Substitutions in a minibinder against polyketide synthase PksN

The target is polyketide synthase PksN from Actinomycetes, possibly a single domain of it: MSVPATDRTANNEHTAHTVESLSSWLADRIALYLKRTPSEISPTVPLAEYGLDSVAALSLCGDIEEDFDLVLEPTVAWDYPTVEALAGHLVEELGEMGGENR

The starting design is a 94-residue minibinder: PSEKRERIINLALELLAALLSVVDDEEEKEEVKEEFRDALGEVDPELAEKAEKVFEELENKPPGEYEFNGRTYSFSKERAEKLLKKVIRYLLRQ

Predicted complex (target, then binder):
Amino acid sequence: MSVPATDRTANNEHTAHTVESLSSWLADRIALYLKRTPSEISPTVPLAEYGLDSVAALSLCGDIEEDFDLVLEPTVAWDYPTVEALAGHLVEELGEMGGENR
Amino acid sequence: PSEKRERIINLALELLAALLSVVDDEEEKEEVKEEFRDALGEVDPELAEKAEKVFEELENKPPGEYEFNGRTYSFSKERAEKLLKKVIRYLLRQ
């Protein structure tokens, strides 16, 4: 099953990225790494408690960079260790890029 | 902090192992070893010695998938190399 290309269309337009939409994207991707369903991933539980290892965390960082055209520190999943915290950080990163639309 | 840096150092060594695990050409493998021994040594001379241990541990293994934490990872050469370079650049900035 491939993910439809439309899932990435918001990266380059004035489309509001919210903590909610990014949390959904993150839960989907993390569930794939953990071989779980997205609903099993609580947004407030540290990802390490679900068994997300350091290799998977760095792979997640790479996926975020590709899908959202961002540059992130390789420590991002440790600096923001829950879906909610990471989504909040990504909103800030994307908002700074979106400031160019003014 | 120093604990975060140590975790990133260990991740760099894991990525080096993953990269070497997916390269089957011996000449290319030696080029990778030389490049990343030098890059890791620039971060810390002791890290270059740890890299040599990684090279020795992999010499008797066939090319293929990389195992970490009981899970098997299938990295492309390009993906493993990109992530390793990213980690090394981070370490050099710190």

The site is largely helical. On the target, Val55 and Leu58 form a hydrophobic patch, with Pro74, Thr75 and Trp78 alongside, while Asp53, Asp63, Glu65, Glu66, Glu73 and Asp79 supply negative charge. The starting binder meets this surface with helix 1, helix 4, two strands and a loop. All structures and binding outcomes here are computed from predicted complexes, and none is measured. Each variant is made from the running best and compared with it.

1. Given L15F, the model expects improved binding. Leu15, on binder helix 1, rests against target Leu58. Phenylalanine keeps that contact and also reaches target Val55. The larger ring probably covers more of the hydrophobic patch without bringing a polar group into it. This variant becomes the running best.

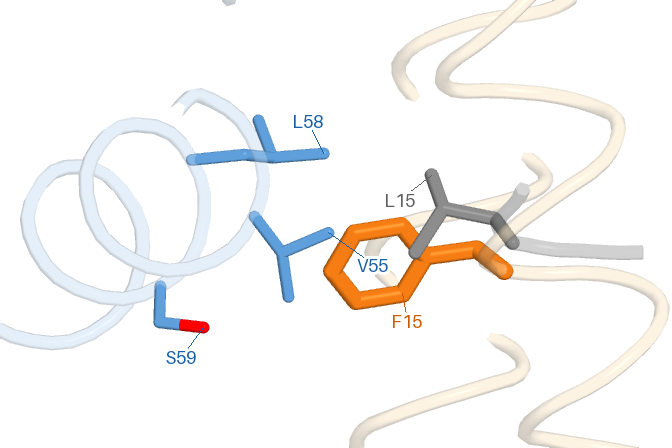
L15F beside target Val55, Leu58 and Ser59, with the old side chain in gray, the new one in orange and target residues in blue. Here and below, any dashes link polar atoms that lie close in one sampled model; the text follows the consensus of the predictions, so the two can differ.

2. Following K4T/R79Y, predicted binding is sharply reduced. Lys4, on binder helix 1, lies against target Thr75 and forms a salt bridge with target Asp79; threonine only grazes Thr75. On binder helix 4, Arg79 pairs with target Asp63 and Glu66, whereas tyrosine hydrogen-bonds to Asp63 but offers no charge. Both substitutions remove positive charge facing an acidic surface, so either could be responsible.

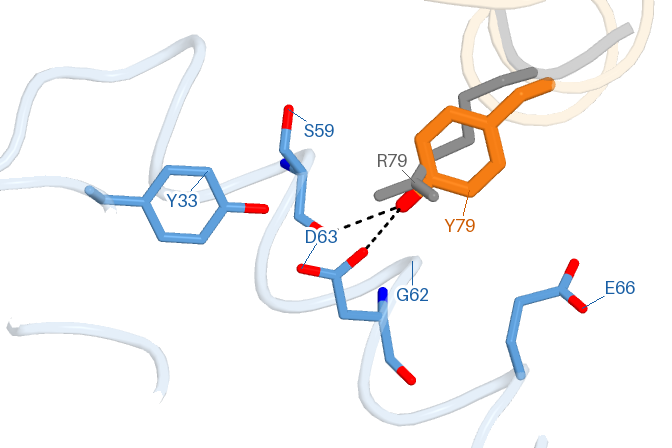
R79Y with target Tyr33, Ser59, Gly62, Asp63 and Glu66.

3. With R7N/Y66G, the binder is predicted to bind much less readily. Arg7 on its first helix and Tyr66 on its first strand only brush target Trp78 and Val55, respectively, and neither replacement holds a contact. Binder Phe68 also leaves target Asp53, and binder Arg79 leaves target Gly62. Such light contacts hardly explain the size of the drop. Glycine may loosen the strand, but the substitutions cannot be separated here.

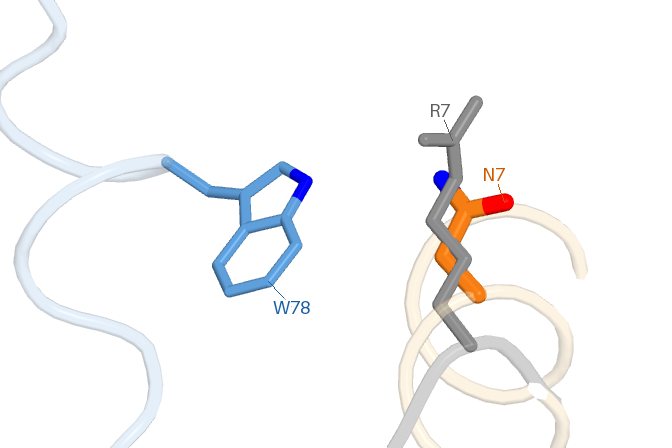
R7N with target Trp78.

4. For L11R/F75Q, the prediction is that binding deteriorates badly. In the running best, Leu11 on helix 1 nestles among target Ser54, Val55, Leu58 and Trp78, and Phe75, in a binder loop, leans on target Val55. The variant cannot be placed reliably on the target, so its contacts are unknown. Putting a charge and an amide against a hydrophobic patch is plausibly costly.

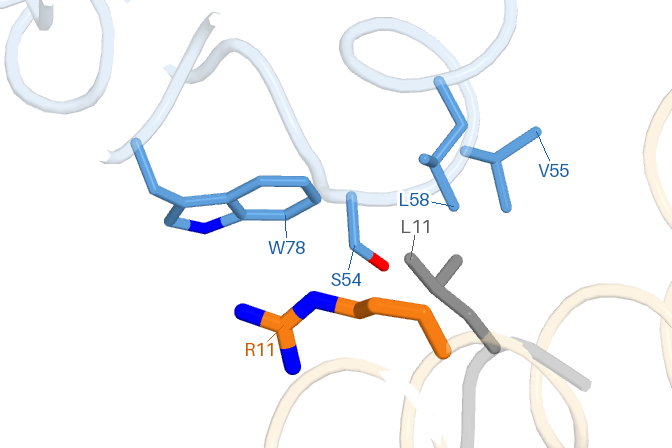
L11R with target Ser54, Val55, Leu58 and Trp78.

5. Taken together, K4R/L11Q appears to strongly disfavor binding in the model. At binder position 4, arginine preserves the salt bridge to target Asp79 and adds a hydrogen bond to target Thr75. Binder Gln11 hydrogen-bonds to the backbone of target Ser54 but gives up target Val55 and Trp78, and binder Phe75 also slips off Val55. I suspect the lost hydrophobic packing outweighs the new polar contacts, though neither substitution is tested alone.

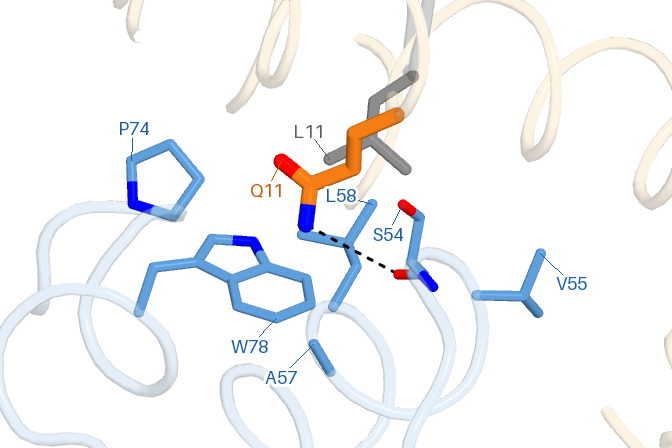
L11Q with target Ser54, Val55, Ala57, Leu58, Pro74 and Trp78.

6. Given I8L/Y73F, the model expects greatly diminished binding. Leucine at position 8 of binder helix 1 touches target Thr75 and Trp78, just as isoleucine does. On binder strand 2, removing the Tyr73 hydroxyl ends a hydrogen bond to target Asp53; the ring stays on target Val55 but leaves Ala56. Binder Arg71 also loses its hydrogen bond to the backbone of target Gly51. The visible changes center on the strand, which makes Y73F a suspect without proving the case.

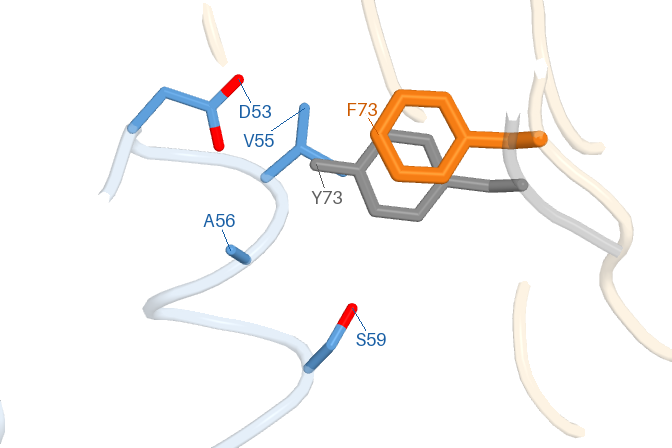
Y73F with target Asp53, Val55, Ala56 and Ser59.

7. Following F75I, modelled binding is much reduced. The phenylalanine in this binder loop touches target Val55, while isoleucine makes no lasting contact. Binder Tyr73 and Arg71 lose their hydrogen bonds to the target, and binder Leu11 parts from target Trp78. Hydrophobicity alone is evidently not enough here. The shape of the ring may help seat the neighboring residues.

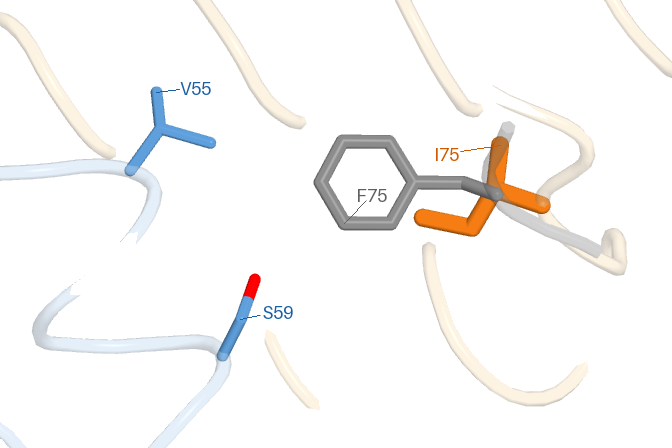
F75I with target Val55 and Ser59.

8. With F68V/K86I, the binder is expected to bind far less readily. On its first strand, valine keeps Phe68's contact with target Val55 but misses target Asp53. On helix 4, Lys86 forms a salt bridge with target Glu65, hydrogen-bonds to the backbone of target Leu72 and touches Pro74. Isoleucine merely rests against target Leu58 and Glu65. Binder Lys82 and Arg89 pick up salt bridges to target Glu66 and Glu65, respectively, apparently without making up for the combined losses.

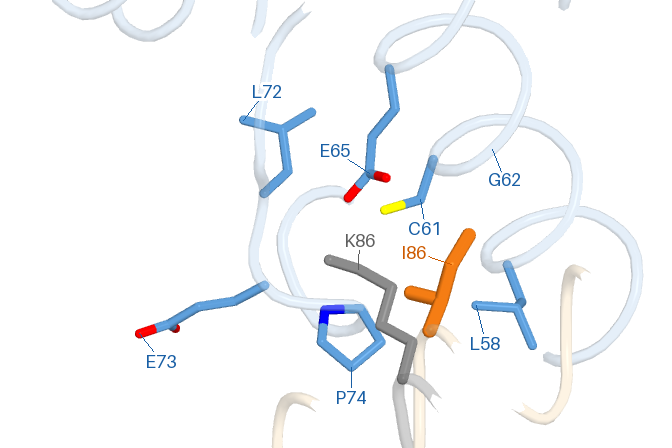
K86I with target Leu58, Cys61, Gly62, Glu65, Leu72, Glu73 and Pro74.

9. For R79Y alone, predicted binding deteriorates sharply. Like arginine, tyrosine at this helix 4 position hydrogen-bonds to the backbone of target Ser59 and lies over target Gly62. It also hydrogen-bonds to target Asp63 and touches Glu66, but the salt bridges to those residues are gone. Since the site remains well occupied, the missing charge is the likely explanation. This substitution could by itself account for the drop in variant 2.

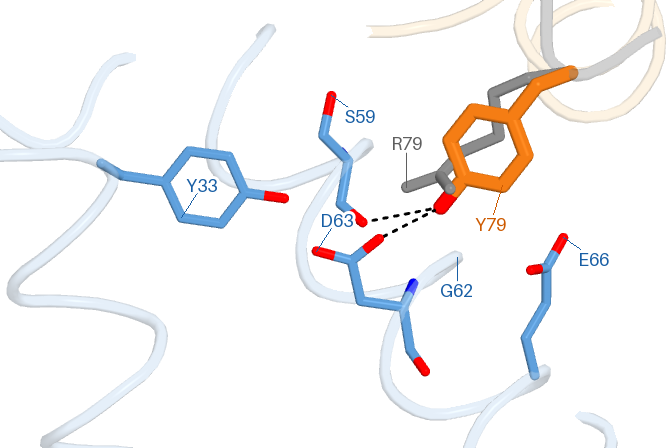
R79Y with target Tyr33, Ser59, Gly62, Asp63 and Glu66.

10. Taken on its own, K86L appears to strongly disfavor binding in the prediction. The model finds no dependable arrangement for the complex, so the new contacts cannot be read. Leucine on binder helix 4 lacks the amino group with which lysine engages target Glu65 and the Leu72 backbone. Together with the isoleucine in variant 8, this suggests that the position needs lysine's charged tip.

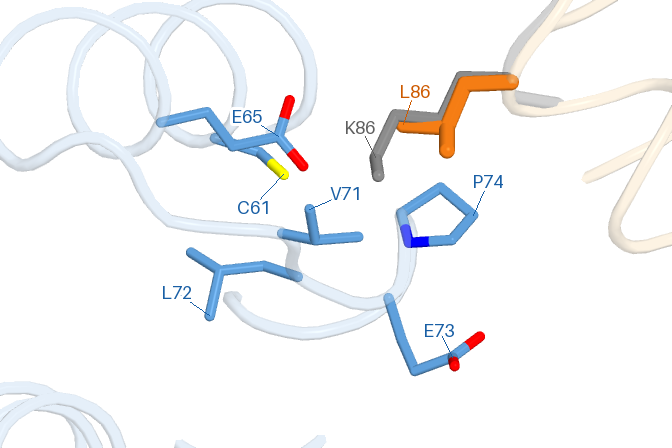
K86L, laid onto the earlier design's pose, with target Cys61, Glu65, Val71, Leu72, Glu73 and Pro74.

11. Given E14D, the model expects diminished binding. Glu14, on binder helix 1, lies against target Val55, while aspartate only skims that residue and target Ser54. The charge is the same, so length probably matters. Glutamate's extra methylene offers some nonpolar surface, and it also suits a helix better.

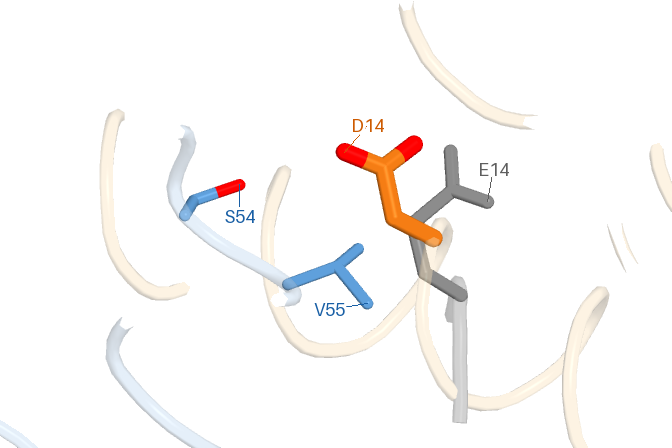
E14D with target Ser54 and Val55.

12. Following R79M, predicted binding is heavily reduced. Methionine on binder helix 4 touches target Glu66, but it loses arginine's salt bridges, its hydrogen bond to the target Ser59 backbone and its contact with target Gly62. A new salt bridge between binder Lys82 and target Glu65 does not compensate. As with tyrosine, a neutral side chain seems a poor match for this acidic spot, even a long and flexible one.

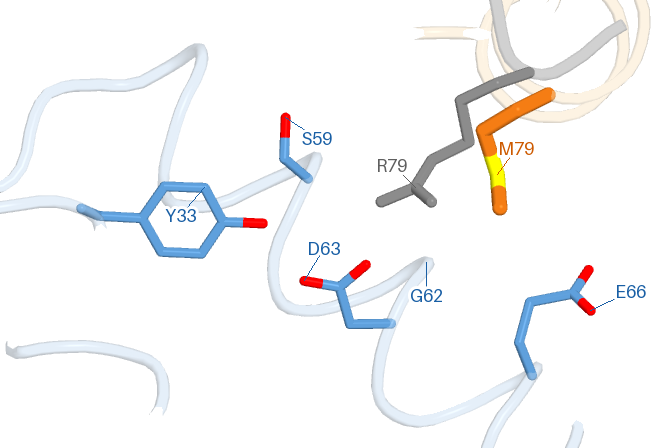
R79M with target Tyr33, Ser59, Gly62, Asp63 and Glu66.

13. With K4L/F75N, the binder is predicted to bind much less readily. Leucine on its first helix abandons lysine's contacts with target Thr75 and Asp79, and asparagine in the loop does not hold target Val55. Binder Arg71 and Tyr73 lose their hydrogen bonds, as they do with F75I. That resemblance suggests the missing ring contributes, although the lost salt bridge may too.

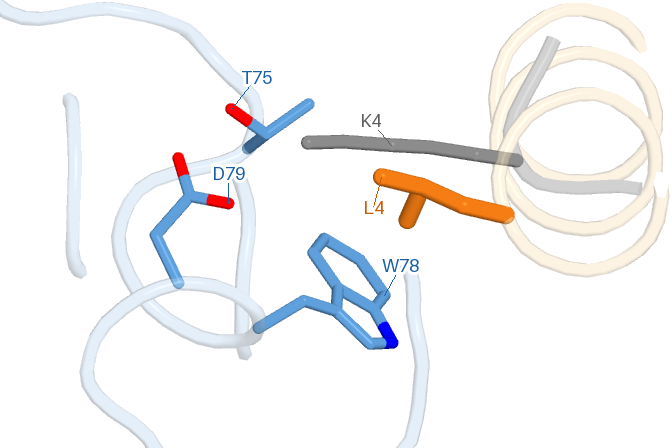
K4L with target Thr75, Trp78 and Asp79.

14. For I8L/S74D, predicted binding improves. Leu8, on binder helix 1, keeps the contacts with target Thr75 and Trp78, and neither serine nor aspartate at binder loop position 74 engages the target steadily. Elsewhere, binder Lys4 gains target Trp78 and binder Asn69 hydrogen-bonds to target Asp53, while the Arg71 and Tyr73 hydrogen bonds disappear. The gain may be indirect, and neither substitution can claim it alone. Evidently Leu8 can be tolerated and those hydrogen bonds can be spared, so their loss need not explain variants 6, 7 or 13. Both substitutions join L15F in the running best.

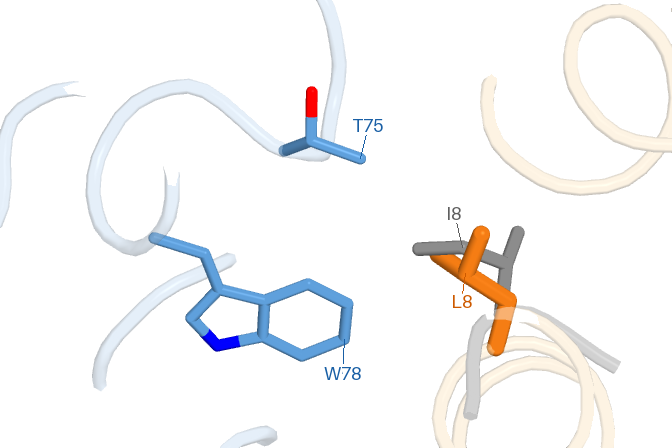
I8L with target Thr75 and Trp78.

15. Taken together, G70T/R79M appears to strongly disfavor binding in the model. Gly70, in a binder loop, just reaches target Lys35, and threonine does not keep that contact. Met79 on binder helix 4 now holds nothing on the target, and binder Phe68 and Asn69 both lose target Asp53. R79M is already costly alone in variant 12, so it may explain much of this, leaving the effect of G70T uncertain.

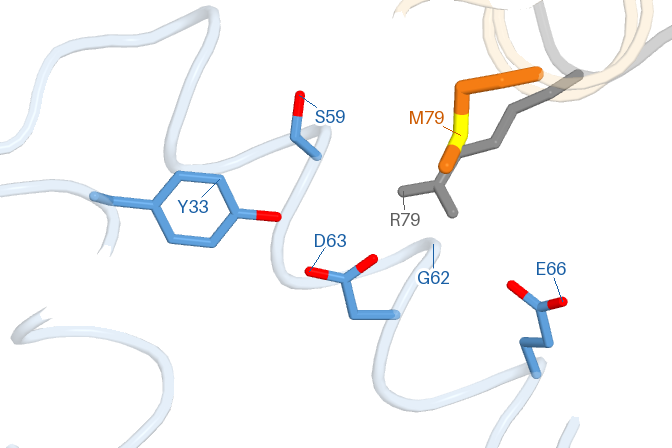
R79M with target Tyr33, Ser59, Gly62, Asp63 and Glu66.

16. Given F15Y/N69H, the model expects greatly diminished binding. Tyr15 on binder helix 1 still covers target Val55 and Leu58, and His69 in the binder loop retains the hydrogen bond to target Asp53. Only binder Phe68 loses its contact with Asp53, so the contacts explain little. A hydroxyl may be unwelcome on the hydrophobic patch, or histidine may fit the loop poorly.

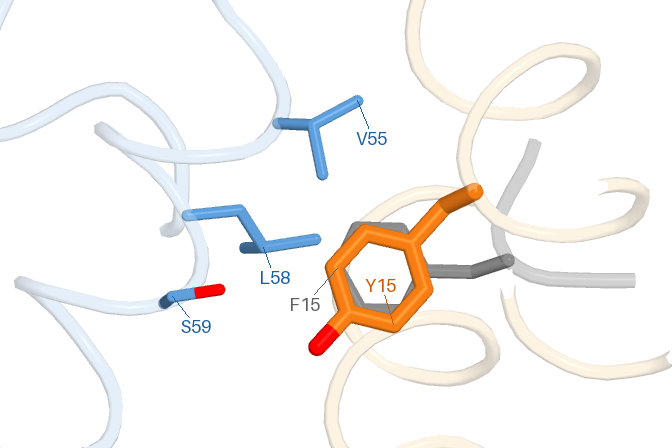
F15Y with target Val55, Leu58 and Ser59.

17. Following K4Y/L11K, modelled binding is severely reduced. Both positions lie on binder helix 1, where Lys4 pairs with target Asp79 and Leu11 sits against target Ser54, Val55 and Leu58. No trustworthy binding geometry emerges for the variant. It removes a charge from beside an acid and puts one against a hydrophobic surface, and either change could be damaging.

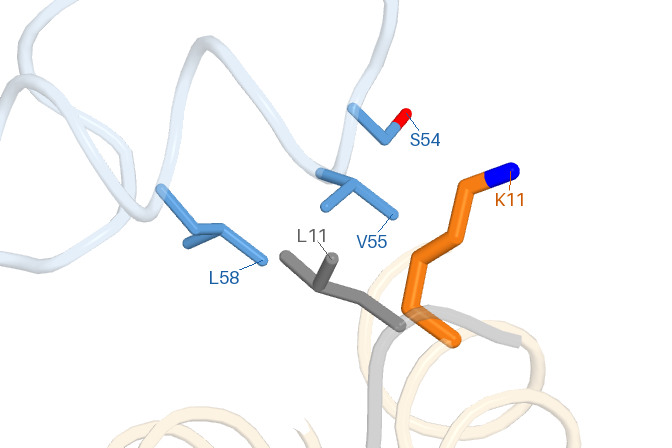
L11K with target Ser54, Val55 and Leu58.

18. With L11Y/F75Y, the binder is expected to bind far less readily. Tyr11 on its first helix touches target Ser54 and hydrogen-bonds to target Trp78, but leaves Val55 and Leu58. In the binder loop, Phe75 by now only grazes target Ser59, and tyrosine makes a hydrogen bond to it. Binder Glu14 also comes off target Val55. As in variant 5, new hydrogen bonds seem a poor exchange for covering the hydrophobic patch, though the blame cannot be divided between the substitutions.

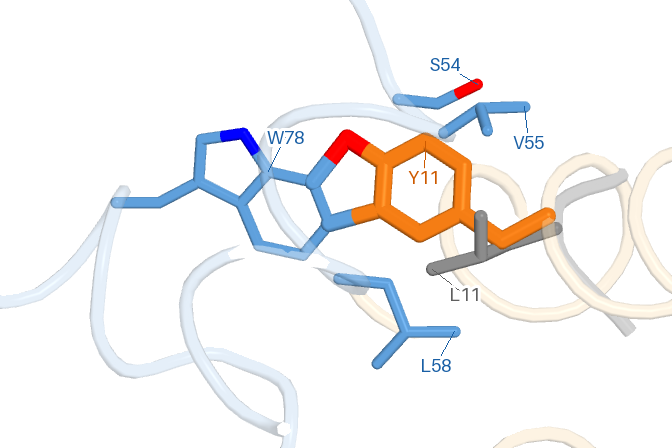
L11Y with target Ser54, Val55, Leu58 and Trp78.

The best design overall is variant 14, carrying I8L/L15F/S74D. It is predicted to bind far better than the starting design, and its interface is modelled with confidence.

Its sequence is: PSEKRERLINLALEFLAALLSVVDDEEEKEEVKEEFRDALGEVDPELAEKAEKVFEELENKPPGEYEFNGRTYDFSKERAEKLLKKVIRYLLRQ

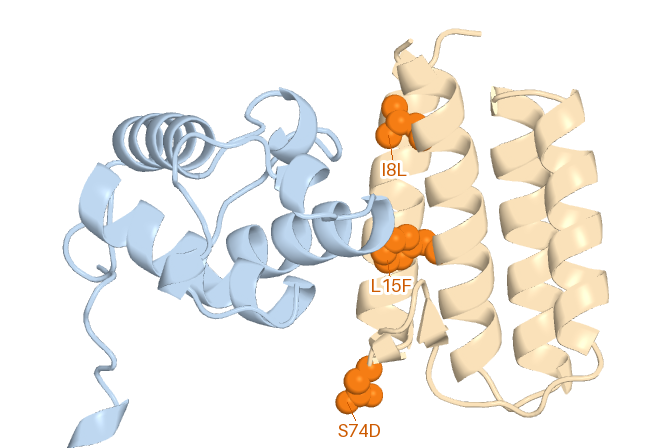
The whole final complex, with the target in pale blue, the binder in pale orange and the side chains that differ from the start as orange spheres.

The predictions favor a binder that covers target Val55 and Leu58 with nonpolar side chains. Binder Leu11 and Phe15 do this, supported by Phe68, Tyr73, Leu83 and Val87, while Leu8 meets target Thr75 and Trp78. Phenylalanine is preferred to leucine at binder position 15, and glutamate to aspartate at 14. Phe75 is worth keeping despite its slight final contact, perhaps because it supports its neighbors. Every variant with a more polar residue at position 11 fares poorly, although each also carries a second substitution.

Around that patch, the predictions favor long, positively charged side chains facing the target's acids. The evidence is clearest for binder Arg79, against target Asp63 and Glu66, and binder Lys86, against target Glu65 and the Leu72 backbone. Binder Lys4 and Arg93 also form salt bridges, with target Asp79 and Glu73, but neither is tested alone. The changes to avoid, as modelled, are neutralizing positions 79 or 86, removing the ring at 75, and trading hydrophobic contact for extra hydrogen bonds.